User: The target is an archaeal protein with a ribosomal protein eL8/eL30/eS12/Gadd45 domain: MAEQVSVAELKKVLKGDKVVIGTQRTLKELKRGAVERVFVTANCPASVEADIDHYSRLSGAEKVKLSLPNEELGVICKKPFSISVVSLLKA

The starting binder is a nanobody, numbered sequentially: QVQLQESGGGLVQAGGSLRLSCAASGNIYGIIGMGWYRQAPGKERELVAGISSDGLRRYADSVKGRFTISRDNAKNTVYLQMNSLKPEDTAVYYCAVDALLPDDPSRIYHYWGQGTQVTVSS

This is the structural model for those sequences.
Amino acid sequence: MAEQVSVAELKKVLKGDKVVIGTQRTLKELKRGAVERVFVTANCPASVEADIDHYSRLSGAEKVKLSLPNEELGVICKKPFSISVVSLLKA
Amino acid sequence: QVQLQESGGGLVQAGGSLRLSCAASGNIYGIIGMGWYRQAPGKERELVAGISSDGLRRYADSVKGRFTISRDNAKNTVYLQMNSLKPEDTAVYYCAVDALLPDDPSRIYHYWGQGTQVTVSS
Repeated sequence: MAEQVSVAELKKVLKGDKVVIGTQRTLKELKRGAVERVFVTANCPASVEADIDHYSRLSGAEKVKLSLPNEELGVICKKPFSISVVSLLKA
Repeated sequence: QVQLQESGGGLVQAGGSLRLSCAASGNIYGIIGMGWYRQAPGKERELVAGISSDGLRRYADSVKGRFTISRDNAKNTVYLQMNSLKPEDTAVYYCAVDALLPDDPSRIYHYWGQGTQVTVSS
């Protein structure tokens, strides 16, 4: 059973200065081994999620599947677009 | 450091169409996303549509099904196709971009265009 990450906990994580928004930048950083944790939305496209799974496993990054959709993550990040993937870089 | 050039506004009859475009230029490390906001007289600026560099879109409820946002990543340009226009769509439309700059590529900067008037007459 995957644990739910609350919106409040997500907002706290996203206030940091090591947050990367978007799939392509996250994949780049995963391939470099720079990612501590990656968040994907409930409706993340399957091919995108498969790539995230693959590179998270290889690099040892923690993957978190959110219960919220990409439109809501966009709102939380205060962006005018939907967001399927965000990541937190290592310190 | 980032400049937005908007075009495509004007006067149109209700039921008509317009296509807005906005090109971002300058010393840009990367673009996170681009979009359109609008502001009618006496109202607050509101989101119309946005598109991320990954192609993920978002629309205001009031324009869903009538407006389509698209992008040309090679030209750092975003387009807004506005169909079935109504008088309540009358506003100044502003392009916006979330960009990364070379001197601090970890920080997201937000830039606005000058705005282009769209007037829909009945």

Where do they meet?

Reply: The site spans the target's strand around I21, the helix carrying T23 and R25, and a loop from K79 to S84. The binder uses all three CDRs, plus framework residues Y37 and L47. No binder here has been made or tested, and all structures and binding effects are predictions.

User: Is Y29H/G33R/D98V a gain or a loss for binding?

Reply: A large predicted loss. The binder's D98 originally forms a salt bridge with the target's K79, which valine cannot do, and arginine adds bulk where G33 grazes the target's F81. The variant has no reliable pose, so these are only possible causes. The starting design stays.

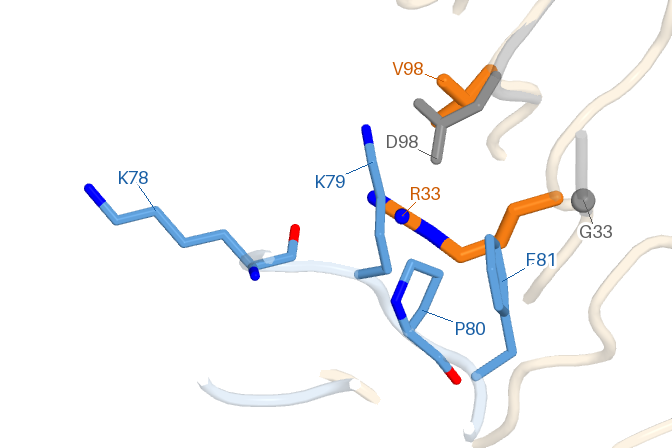
D98V and G33R laid onto the starting pose near the target's K79 and F81, with old side chains gray, new ones orange and target residues blue. Each close-up shows one of several predicted models, with close polar atoms joined by dashes; only those that persist from model to model count as bonds in the text.

User: Would I32V/S53D make binding worse or better?

Reply: Far better, by prediction. In CDR2, S53 has no steady contact, whereas D53 lies against the target's G22, T23 and Q24 and hydrogen-bonds to the backbone of the last two. Aspartate suits the start of a helix, where backbone NH groups are exposed. The binder's smaller V32 keeps the target's I21 and F81 but loses R25. D53 is the likelier contributor, though it is not isolated. This becomes the best design so far.

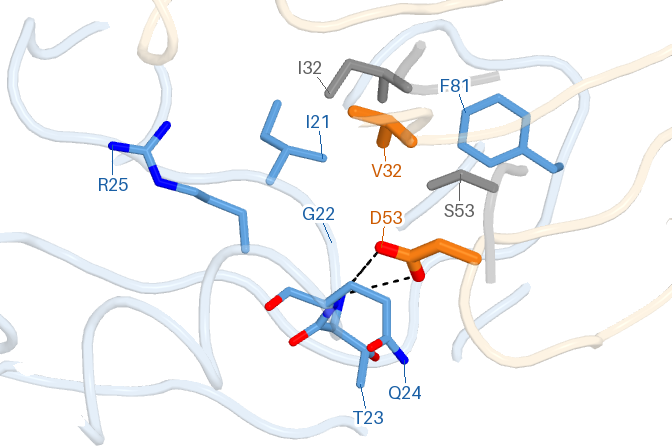
I32V and S53D beside the target's I21 to R25 and F81.

User: With D54Y/D98Y, does the binder become less sticky?

Reply: Yes, much less in the model, and no dependable pose emerges. The binder's D54 hydrogen-bonds to the target's T23 and S84, while D98 pairs with K79. Bulky, neutral tyrosines may disrupt either arrangement, so both aspartates stay.

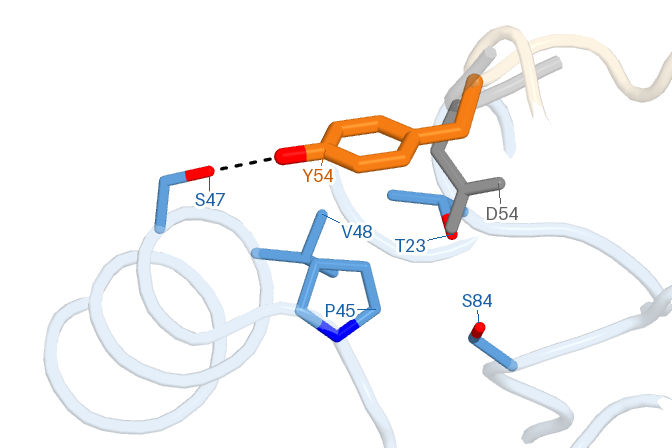
D54Y among the target's T23, P45, V48 and S84.

User: Does G33L/D53S impair binding?

Reply: Yes, predicted binding is severely impaired. Serine undoes the binder's aspartate at the start of the target's helix, and leucine may crowd the target's F81. The variant cannot be placed with confidence, so neither explanation is established.

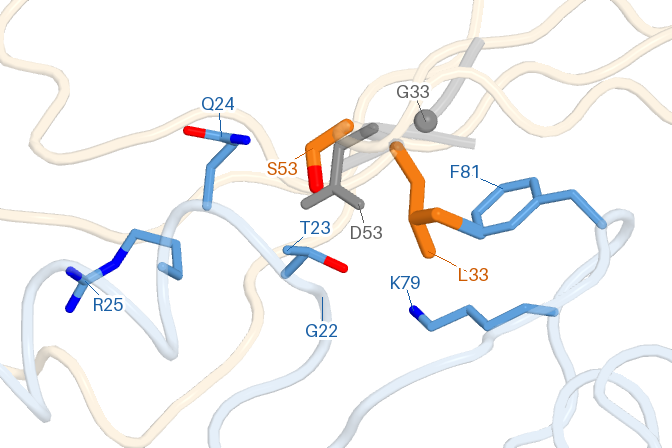
D53S and G33L near the target's G22 to R25, K79 and F81.

User: Does G50F/L100W/P105R outperform the best design so far?

Reply: Yes, it is predicted to. The binder's G50 only brushes the target's P80 and F81, while F50 rests against both. In CDR3, L100 reaches just the target's R25, but W100 also covers V20 and I21. Both rings plausibly bury more nonpolar surface. The binder's R105 keeps a backbone hydrogen bond to the target's R25, although its charge sits uncomfortably near R25 and R32. All three changes carry forward.

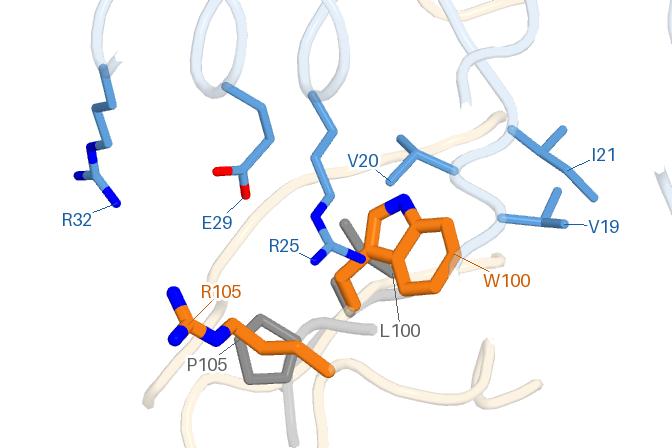
L100W and P105R beside the target's V20, I21, R25 and R32.

User: Does G30S/V32I/S52N do anything to binding?

Reply: Yes, it strengthens modelled binding. In CDR1, S30 meets the target's R25 where glycine has no steady contact, and the restored I32 reaches I21 as well as F81. The binder's N52 stays against the target's F81 and adds a hydrogen bond to the S82 backbone. Its W100 also gains one to the target's I21 backbone. These small additions may act together, and this is now the best design so far.

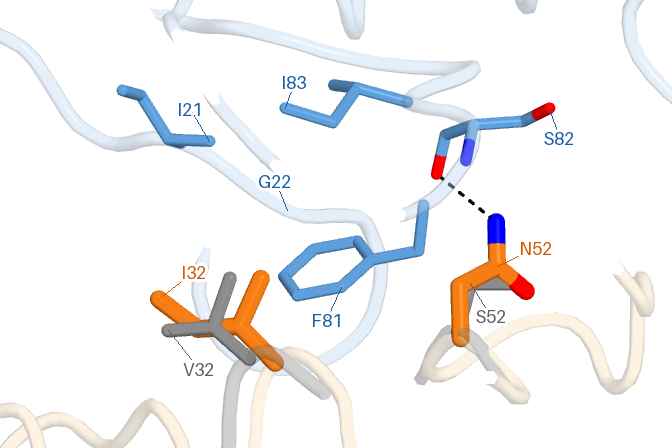
V32I and S52N near the target's I21, F81 and S82.

User: Is S30Y/F50W/R58L a gain or a loss?

Reply: A heavy computed loss, with no trustworthy pose. The binder's S30 and F50 already touch the target, so larger rings may not fit. Leucine also lacks the side chain with which the binder's R58 hydrogen-bonds to the target's P80 backbone.

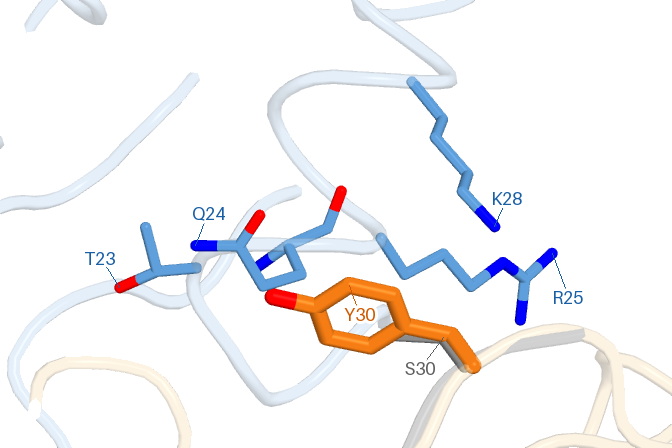
S30Y laid onto the earlier pose beside the target's Q24, R25 and K28.

User: Would F50G/W100L make it worse or better?

Reply: Much worse, the prediction says. The binder's G50 hardly reaches the target's P80 and F81. Its L100 keeps the target's R25 but loses V20 and I21, including the backbone hydrogen bond. This suggests that at least one of the two rings matters greatly, so both stay.

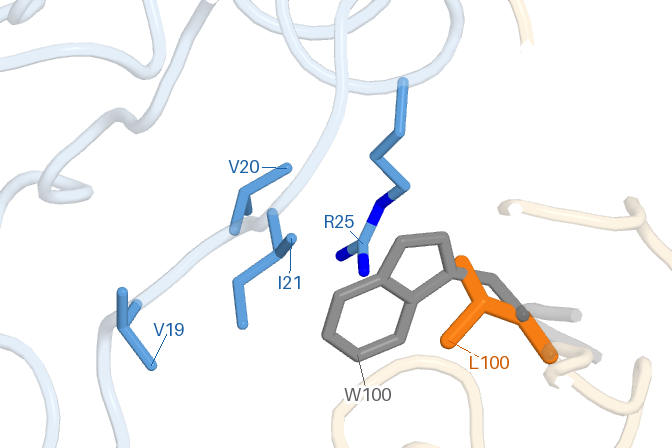
W100L beside the target's V19, V20, I21 and R25.

User: Does D53S/W100L/R105P leave the binder less sticky?

Reply: Yes, far less in the model. The binder's S53 merely skims the target's T23, without aspartate's hydrogen bonds, and L100 again leaves the target's strand. P105 retains the contacts with the target's R25 and removes the like charge near R32, but any relief appears outweighed by the losses.

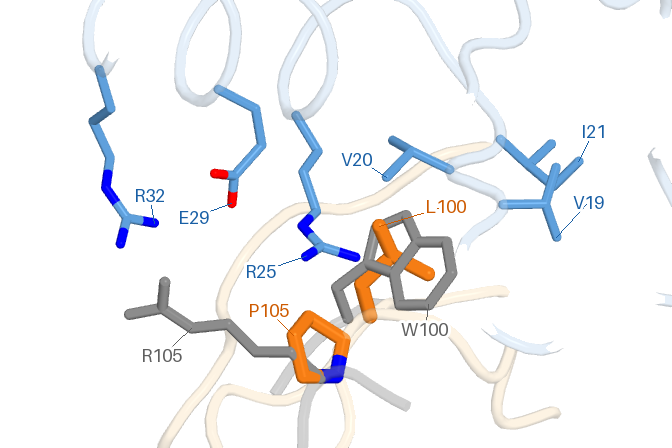
W100L and R105P near the target's I21, R25 and R32.

User: Does L56Q/W100L/I108L impair binding?

Reply: Yes, it is expected to, badly. The binder's Q56 keeps leucine's contact with the target's P45 and adds a hydrogen bond to N70. However, L100 and L108 both lose the target's I21, with L108 touching K79 instead. Uncovering I21 is a plausible cause, and the glutamine's own effect remains unknown.

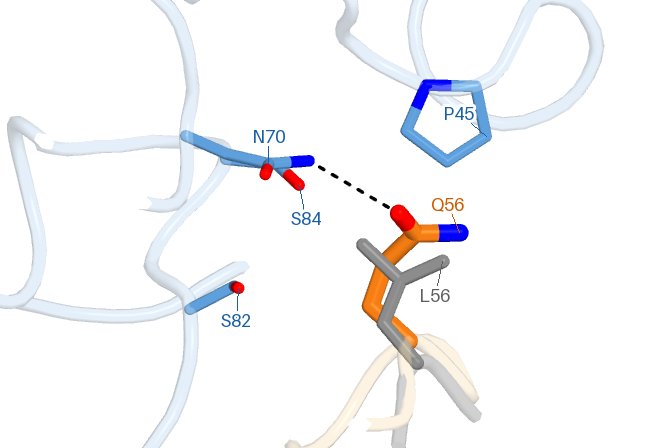
L56Q near the target's P45, N70, S82 and S84.

User: Does Y29L/F50I outperform the best design so far?

Reply: No, they are predicted to perform alike. The binder's L29 loses tyrosine's hydrogen bond to the target's E29 and its packing against K28, but keeps the R25 contact and the backbone bond to K28. The binder's I50 still covers the target's P80 and F81, suggesting that a nonpolar side chain can serve there without a ring. The changes are not kept.

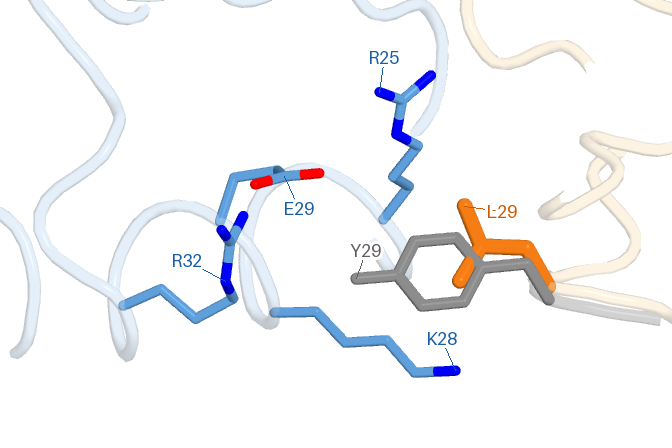
Y29L beside the target's R25, K28, E29 and R32.

User: Does Y29D/F50I/D54Q do anything to binding?

Reply: Yes, it sharply weakens predicted binding and leaves the pose uncertain. F50I is tolerated alongside Y29L, so suspicion falls on the other changes. The binder's D29 could be repelled by the target's E29, and Q54 may be too long to reproduce aspartate's bonds to the target's T23 and S84.

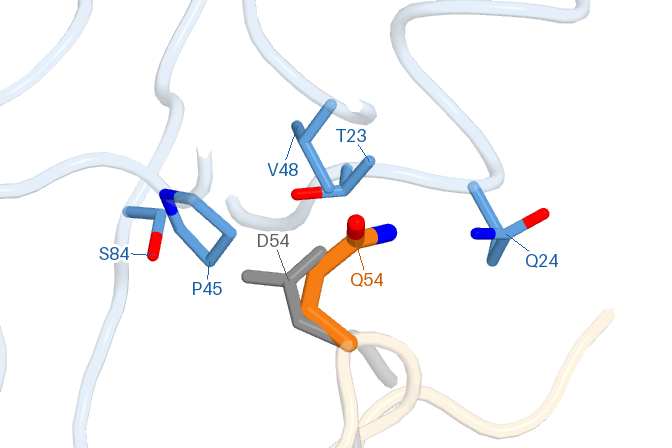
D54Q laid onto the earlier pose near the target's T23, V48 and S84.

User: Is I32W/F50M/N52Y a gain or a loss?

Reply: A large loss in the prediction. The binder's I32, F50 and N52 all touch the target's F81. Two new bulky rings could overcrowd that spot, and tyrosine may forfeit the bond to the target's S82 backbone. Without a credible pose, this remains conjecture.

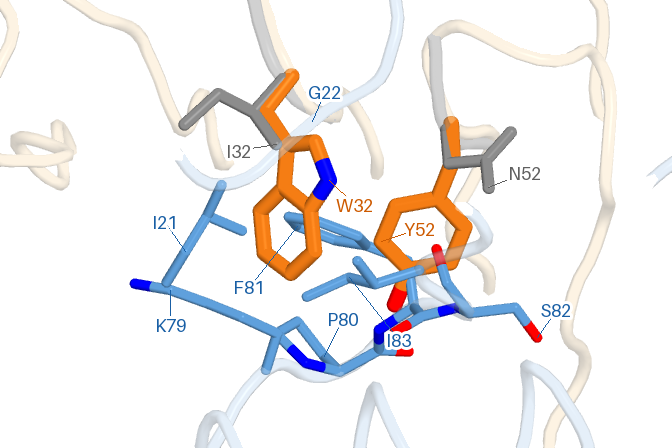
I32W and N52Y laid onto the earlier pose around the target's I21, F81 and S82.

User: Would I32T/D98E make binding worse or better?

Reply: Neither, as modelled. The binder's T32, branched like isoleucine, still touches the target's I21 and F81 and adds a hydrogen bond to the I21 backbone, while the binder's I108 loses its I21 contact. E98 preserves the salt bridge with the target's K79, so either acid seems acceptable. The best design so far stands.

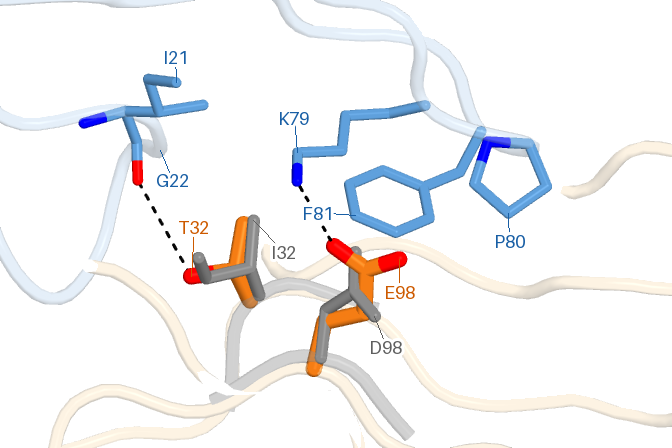
I32T and D98E beside the target's I21, K79 and F81.

User: With Y29D/D54Y, is the binder less sticky?

Reply: Yes, much less by prediction. The binder's D29 loses tyrosine's contacts with the target's helix. Its Y54 touches the target's P45, V48 and S84, still hydrogen-bonding to S84, but gives up T23. The pose shifts, and the binder's R105 leaves the target's R25. Either change could be responsible.

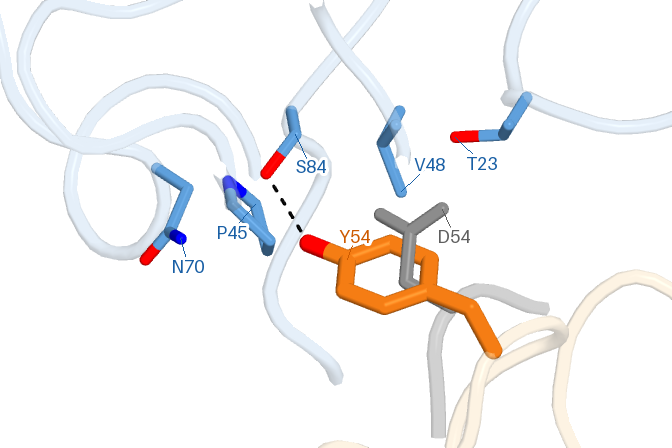
D54Y among the target's T23, P45, V48 and S84.

User: Does G33P/R58F impair binding?

Reply: Yes, computed binding drops steeply. The binder's P33 gains contact with the target's F81, but F58 loses arginine's hydrogen bond to the P80 backbone. The binder's Y37 and L47 also leave the target's P80, and N52 leaves F81. The missing bond or proline's rigid backbone may unsettle the fit around this loop.

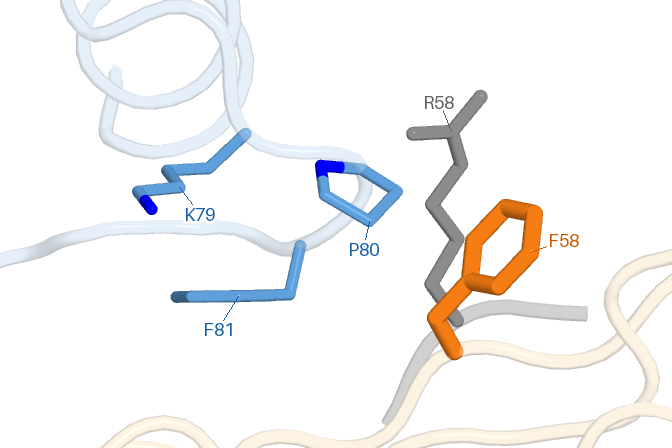
R58F beside the target's K79, P80 and F81.

User: Does Y29W/L56W/D98N outperform the best design so far?

Reply: No, it is predicted to fall far short. The binder's W56 extends from the target's P45 to N43 and N70, but W29 loses the hydrogen bonds to the target's K28 and E29. Neutral N98 loses the salt bridge to the target's K79, and the binder's W100 comes off I21. The extra contacts apparently cannot compensate.

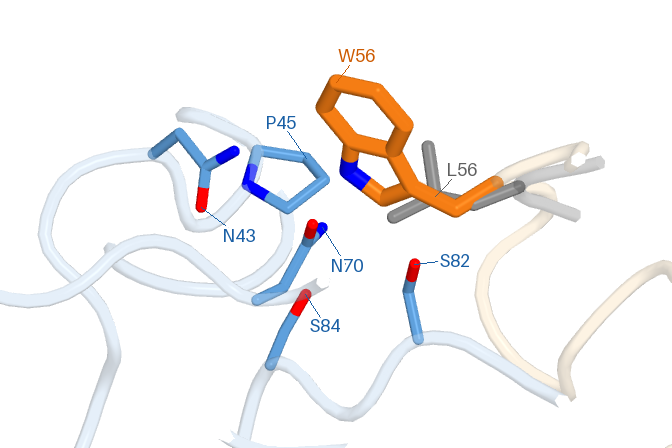
L56W near the target's N43, P45 and N70.

User: Which design is best overall?

Reply: The one reached with G30S/V32I/S52N. It differs from the start by G30S/G50F/S52N/S53D/L100W/P105R, has a confidently modelled interface and is predicted to bind far better: QVQLQESGGGLVQAGGSLRLSCAASGNIYSIIGMGWYRQAPGKERELVAFINDDGLRRYADSVKGRFTISRDNAKNTVYLQMNSLKPEDTAVYYCAVDAWLPDDRSRIYHYWGQGTQVTVSS

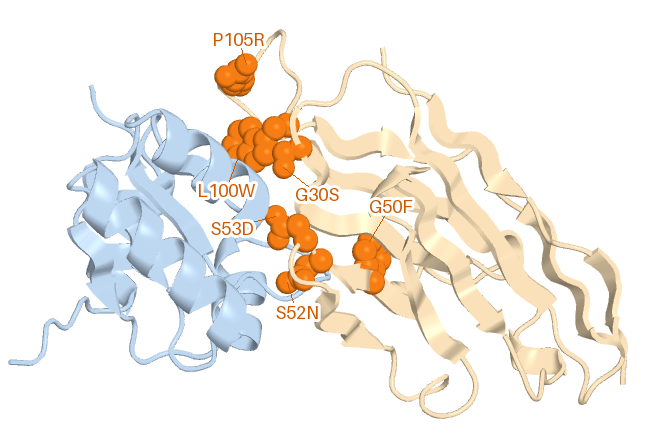
The final complex, with the target pale blue, the binder pale orange and side chains that differ from the start shown as orange spheres.

User: What does this target want from a binder?

Reply: The predictions favor nonpolar cover over two target patches, though the changes come in groups and individual roles are inferred. The target's P80 and F81 suit phenylalanine or isoleucine at binder position 50, supported by the binder's Y37 and L47. The target's V20, I21 and R25 suit tryptophan at 100, and a modest branched side chain at 32 spans I21 and F81.

Polar anchors surround these patches. The favored binder has D53 at the start of the target's helix, D54 bonding to T23 and S84, N52 and R58 bonding to the loop's backbone, and an acid at 98 facing K79. Tyrosine or leucine serves at binder position 29.

In the binder, the predictions argue against replacing G33, D54 or R58, removing the charge at 98, putting aspartate at 29, or reverting D53 or W100. They also disfavor large rings at 32 and 52, where space around the target's F81 appears limited.